Student: The target is a histidine kinase from Hyphomicrobiales, possibly just one domain: MASTAYAYSLEQDGSNMSKSTAPEVSRYGDQPSHNRPVDLVHLARQSLGDRSLECEILNLFRSQSQLYIDRLARAKSRDERKMAAHTILGSARGIGAWAVAEEAEKVELSGKCAGDLTALRHALDEANAYIGVVLDDA

The starting nanobody is: QVQLQESGGGLVQAGGSLRLSCAASGNTFSDDYMGWYRQAPGKEREFVAAILGGVMAVYADSVKGRFTISRDNAKNTVYLQMNSLKPEDTAVYYCASYGPDYWGQGTQVTVSS

A model of the two together, with the target as the first chain:
Amino acid sequence: MASTAYAYSLEQDGSNMSKSTAPEVSRYGDQPSHNRPVDLVHLARQSLGDRSLECEILNLFRSQSQLYIDRLARAKSRDERKMAAHTILGSARGIGAWAVAEEAEKVELSGKCAGDLTALRHALDEANAYIGVVLDDA
Amino acid sequence: QVQLQESGGGLVQAGGSLRLSCAASGNTFSDDYMGWYRQAPGKEREFVAAILGGVMAVYADSVKGRFTISRDNAKNTVYLQMNSLKPEDTAVYYCASYGPDYWGQGTQVTVSS
């Protein structure tokens, strides 16, 4: 585990061969990966490929994101609104829910108490529906 | 650029406690993701704990109930409180932003039986 890992990041040539070409293609109806509500490659990097951990992160995001968007909708001050939006933003970036992050950032930067949350709610609903599919919670 | 500095490691008896710190210079560390990882000699690095959005904490099964990750909003610092330490927790502990592809020098934790 010497410093070789640092040299790897410098060479970042994207040469990582898809080792799961068949299963990943068959699991997801939507292609390409850029259109997915959650960037599962990003998430797998965070978890070092630990599926149990990935499932825990996704479950936590689904339950907690609903709590924080409700707080955002009920916020009584600019500071409360910014804090709730910031939490959604950081959490979404952490799991790779980039569309949620984009909408949460717009809300945070607006500085308004009465801002429209429709786009953020929509992005969140799409992300959480996708999470349900990924978790196989049937 | 974010620069991460781990501290707080040391030698401790089994059953004891340590608190690791990860201080960030820069501005995005606490907003998105901060993870703790560890690596014992001759083993692959493994996930320990992470905090997302400054509030959402997750843990590896091997440390649940014993370790707590937290964030100090005022100091741009993330902590890993380690209780009920076992010899198997002996490793170099690293903090990293956005996963395991980049991290610093780490801090050694040694748990003696």

How does it sit?

Tutor: Against a mostly helical surface. Its CDR2 residues L52, V55, M56 and V58 cover a largely nonpolar patch including target I57, L60, Y68 and G94. Binder Y33, Y37 and G99 hydrogen-bond to target Q46, and binder K64 pairs with target E56. All structures and outcomes here are computed predictions, unverified by measurement. This design is our baseline until a mutant beats it.

Student: How does Y33L with G53L change affinity?

Tutor: It probably lowers it greatly. Binder Y33 in CDR1 originally bonds to the target's Q46 backbone, while G53 in CDR2 grazes target T87, G90 and S91. The mutant has no reliable placement, and neither mutation can be blamed alone.

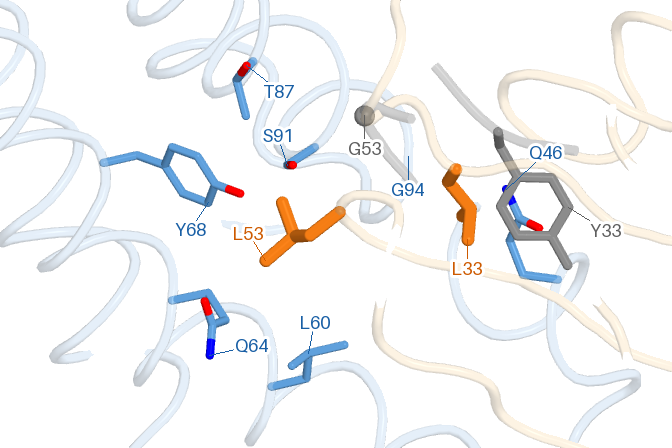
Y33L and G53L near target Q46, T87 and S91, with old side chains gray, new ones orange and target residues blue. Only one of the repeated predictions is pictured each time, with dashes for its possible hydrogen bonds; the text goes by what most predictions agree on, which may be fewer bonds.

Student: Is binding better after D32E with D101G?

Tutor: No, it's predicted to be worse. The longer E32 still rests against target R93, and binder position 101 has no stable contact either way. The nanobody shifts, but these contacts don't explain the loss.

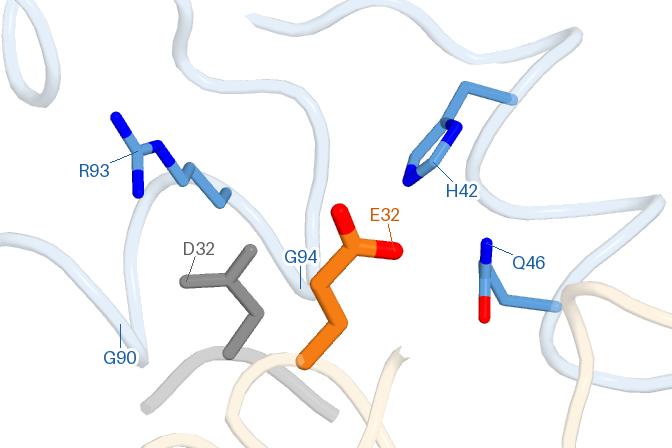
D32E near target G90 and R93.

Student: Rank D31G with G53R against the baseline.

Tutor: The baseline is predicted to bind far more strongly. Glycine removes the side chain that bonds to target H86, and arginine may crowd the helix around target G90. No dependable pose emerges.

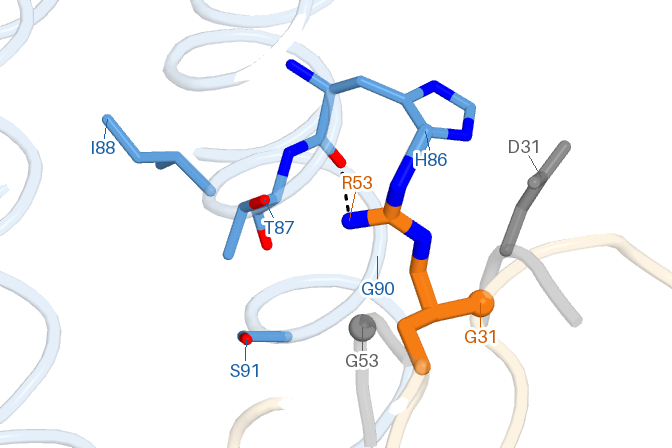
G53R and D31G near target H86, T87 and G90.

Student: Following D32E with G53A, how does the binder compare?

Tutor: Its modelled binding is much worse. A53 presses on target T87 and G90, which glycine only grazes. The binder shifts, position 32 trades target R93 for H86 and G90, and binder D31 stops packing on H86.

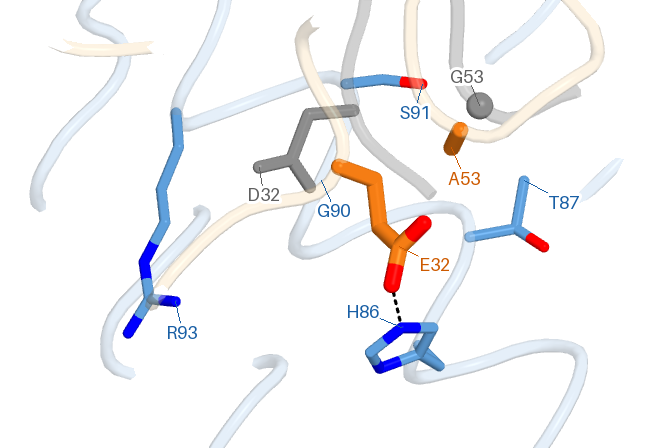
D32E and G53A near target H86, T87, G90 and R93.

Student: Would Y33T bind any differently?

Tutor: Yes, more weakly, by prediction. Threonine hydrogen-bonds to target Q46 but lacks the ring's packing. The pose moves, breaking the bonds from binder D31 and Y37, so tyrosine may help seat the whole interface.

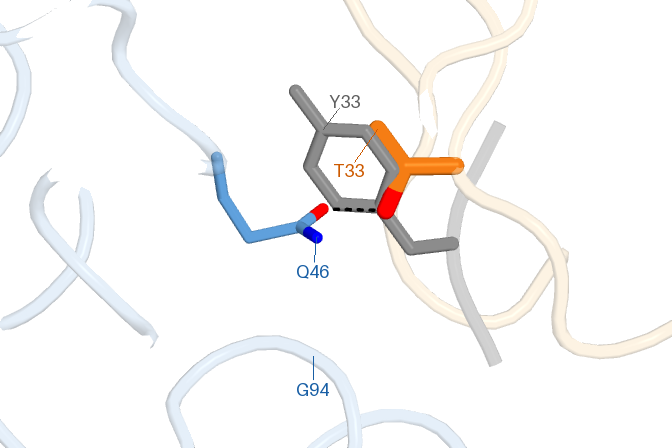
Y33T near target Q46 and G94.

Student: What does Y33H with M56V do to affinity?

Tutor: It probably lowers it sharply. The tyrosine at target Q46 is replaced, and short, branched valine may not match methionine's reach to target L60, Q64 and S91. The new contacts are too uncertain to describe.

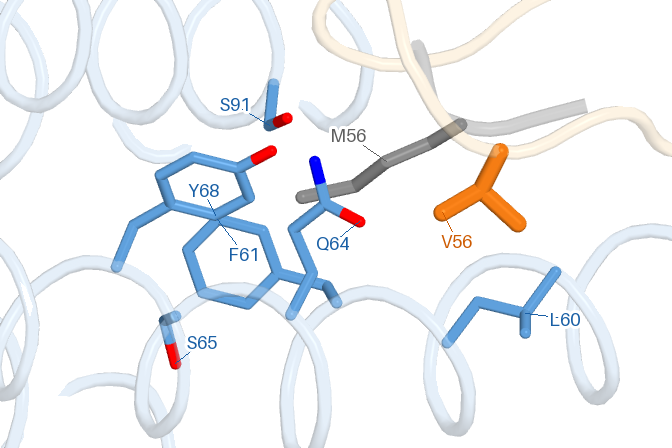
M56V near target L60, Q64 and S91.

Student: Is binding better with G53Y and V58L?

Tutor: No, it's predicted to be far worse. Tyrosine adds bulk beside the target helix, and leucine enlarges a side chain already touching target L53 and I57. Crowding is plausible, but there is no trustworthy pose to confirm it.

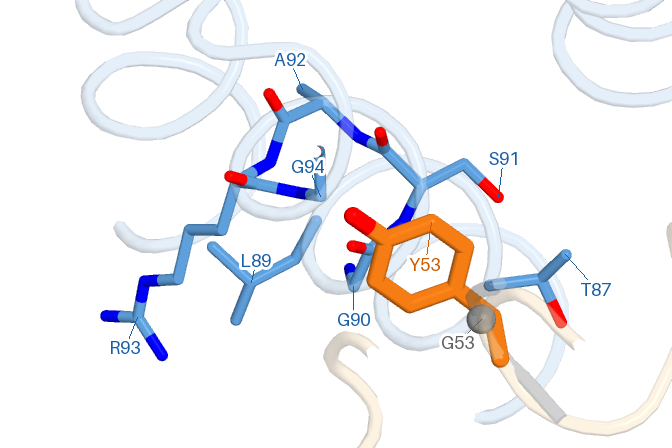
G53Y laid onto the baseline's pose, near target T87, G90 and S91.

Student: Which binds more strongly, P100N or the baseline?

Tutor: The baseline, in the model. P100 in CDR3 lies against target R45 and L48. Asparagine exchanges that for a bond to R45's backbone, the pose shifts, and binder Y98 leaves target H42. Proline's rigid, nonpolar ring seems worth more than that bond.

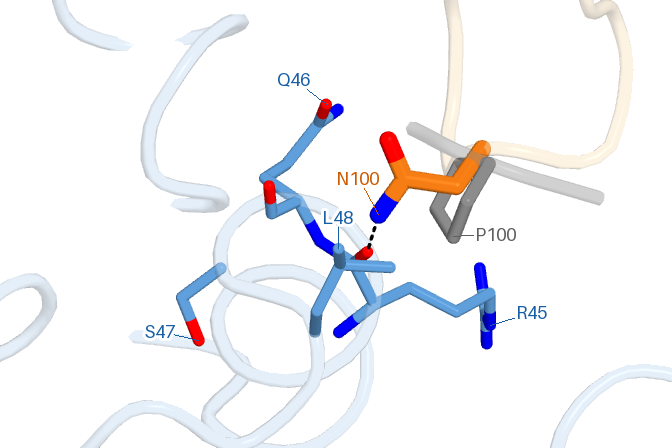
P100N near target R45 and L48.

Student: Following D32E with G53F, how does binding compare?

Tutor: It's computed to be worse. F53 reaches well beyond glycine, to target F61, Q64 and Y68 among others, while E32 leaves target R93 for H86, T87 and G90. The displaced binder loses its D31 and Y33 hydrogen bonds. Still, alongside D32E, phenylalanine costs less than alanine, so size alone can't explain position 53.

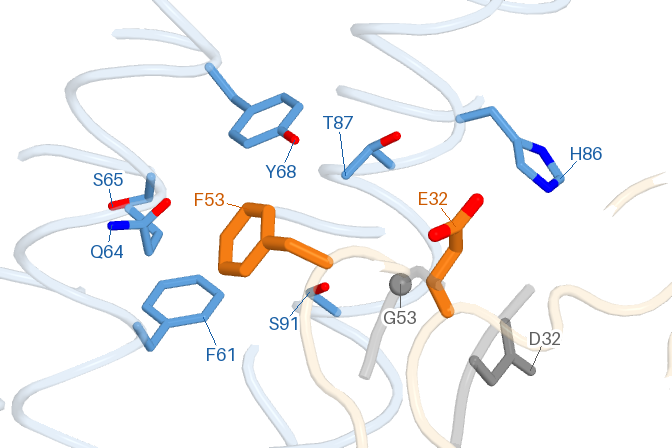
G53F and D32E near target F61, Y68, H86 and T87.

Student: Would A57M with P100R make a difference?

Tutor: Yes, weaker binding is expected. M57 in CDR2 only brushes target L60, as alanine does. R100 gives up proline's packing and skims target R45, whose like charge may repel it. The pose shifts, and binder M56 loses target Q64.

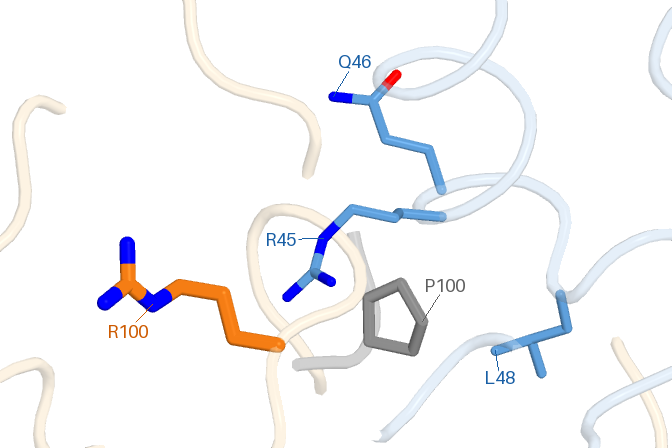
P100R near target R45 and L48.

Student: How does D31G with D32G change affinity?

Tutor: It probably leaves it about unchanged. The glycines surrender the bond to target H86 and the packing on R93, keeping only glancing contact. These CDR1 side chains therefore look dispensable.

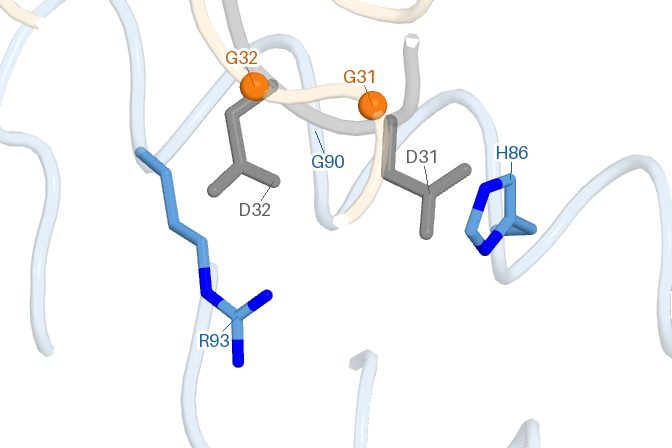
D31G and D32G near target H86, G90 and R93.

Student: Is binding better after G53S with G99W?

Tutor: No, the prediction is worse. S53 settles more firmly on target T87, but W99 loses glycine's backbone bond to target Q46 and finds no lasting replacement. As the binder moves, its Y33 also loses its bond to that glutamine.

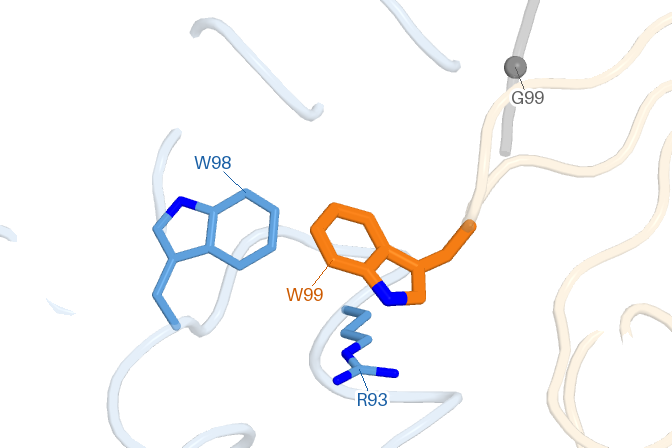
G99W, with the old binder laid onto the new pose, near target R93 and W98.

Student: Rank D32L against the baseline.

Tutor: The baseline is predicted to be stronger. Leucine sits on target G90 instead of R93, and binder D31 stops packing on target H86. Since glycines are tolerated here, the accompanying shift may matter more than the lost contacts.

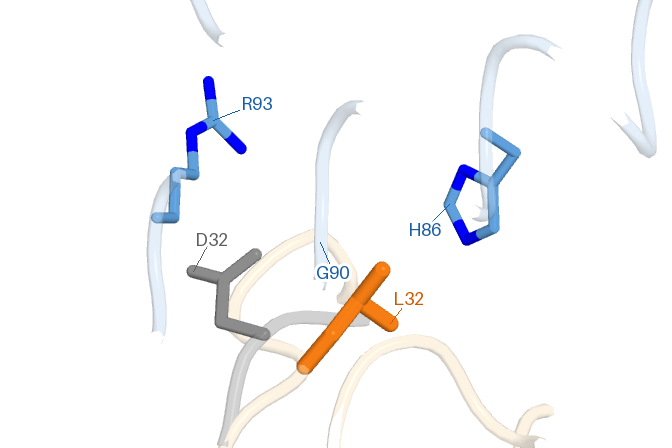
D32L near target H86, G90 and R93.

Student: Following L52I, how does the binder compare?

Tutor: It's predicted to bind better, and becomes the baseline. Isoleucine keeps the contact with target G94 and adds I57, so branching nearer the backbone seems to suit this nonpolar patch. Binder V55 gains target T87, although binder D31 loses its packing on target H86.

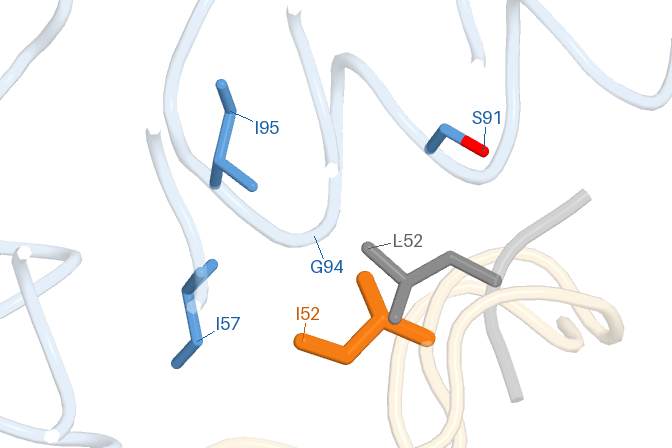
L52I near target I57, S91 and G94.

Student: Would adding G54D and Y98D change binding?

Tutor: Yes, it's predicted to be much stronger, so both join L52I in the baseline. D54 grazes target H86, where glycine has no stable contact. D98 trades tyrosine's packing on target H42 for light contact with R45 and Q46. The pose shifts: binder Y33 gains target I57, V58 gains target E56, and W103 gains target L48, while binder D31, Y33 and Y37 lose hydrogen bonds. Negative charge may suit the area around target R45, but neither mutation earns the credit alone.

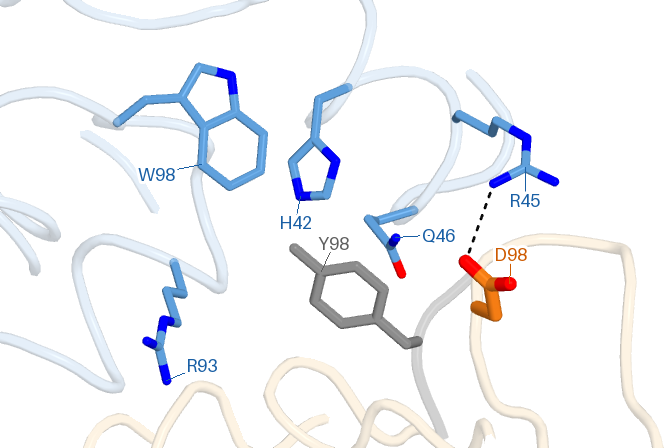
Y98D near target H42, R45 and Q46.

Student: How does Y33H with G99M change affinity?

Tutor: It probably lowers it greatly. Histidine bonds to target Q46 but no longer reaches I57. Methionine loses glycine's backbone bond to target Q46, and binder W103 leaves target L48. Either mutation could be responsible.

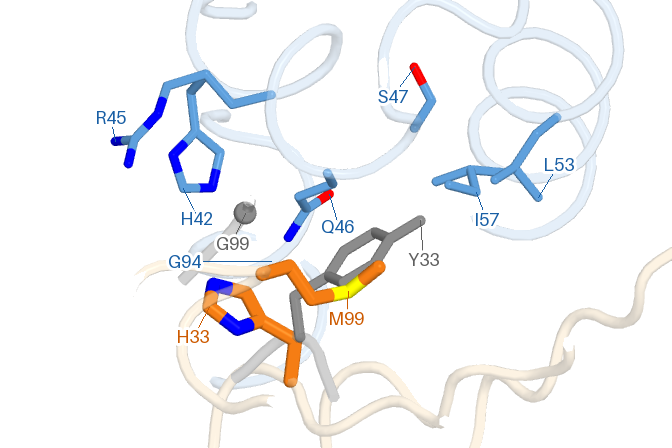
Y33H and G99M near target R45, Q46 and I57.

Student: Is binding better after Y33F?

Tutor: No, it's modelled as worse. Phenylalanine keeps target Q46 and I57 and adds G94. Binder Y37 regains its bond to target Q46, but binder W103 loses target L48. Tyrosine's hydroxyl seems to matter, though it makes no bond to the target in the baseline, so the contacts leave the reason unclear.

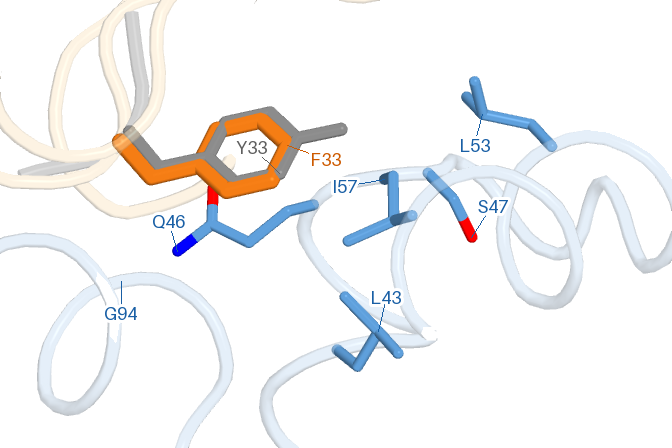
Y33F near target Q46, I57 and G94.

Student: Which design is best overall?

Tutor: The one carrying L52I, G54D and Y98D, predicted to bind far better than the start: QVQLQESGGGLVQAGGSLRLSCAASGNTFSDDYMGWYRQAPGKEREFVAAIIGDVMAVYADSVKGRFTISRDNAKNTVYLQMNSLKPEDTAVYYCASDGPDYWGQGTQVTVSS

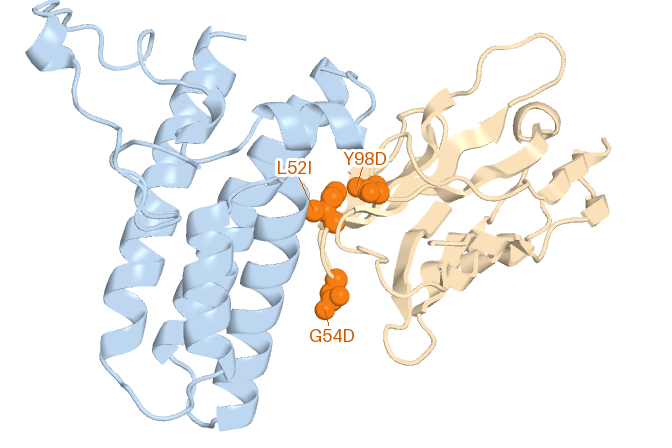
The final complex, with the target pale blue, the binder pale orange and the L52I, G54D and Y98D side chains as orange spheres.

Student: So what does this target want from a binder?

Tutor: The predictions favor a nonpolar CDR2 face, with I52, V55, M56 and V58 covering the patch around target I57, L60 and Y68, and tyrosine at binder position 33 spanning target Q46 and I57. In CDR3, they favor G99 bonding to target Q46 and P100 resting on target R45 and L48. Framework Y37, F47 and W103 cover target L48 and L53.

Charge complements this packing: binder K64 and D101 form salt bridges with target E56 and R45, respectively, and aspartates at binder positions 54 and 98 are favored as a pair.

The binder's side chains at 31 and 32 look expendable, though mutants with longer ones at 32 fare worse. The predictions argue against replacing binder Y33 or P100, and probably G53 or G99, although those two change only alongside other mutations.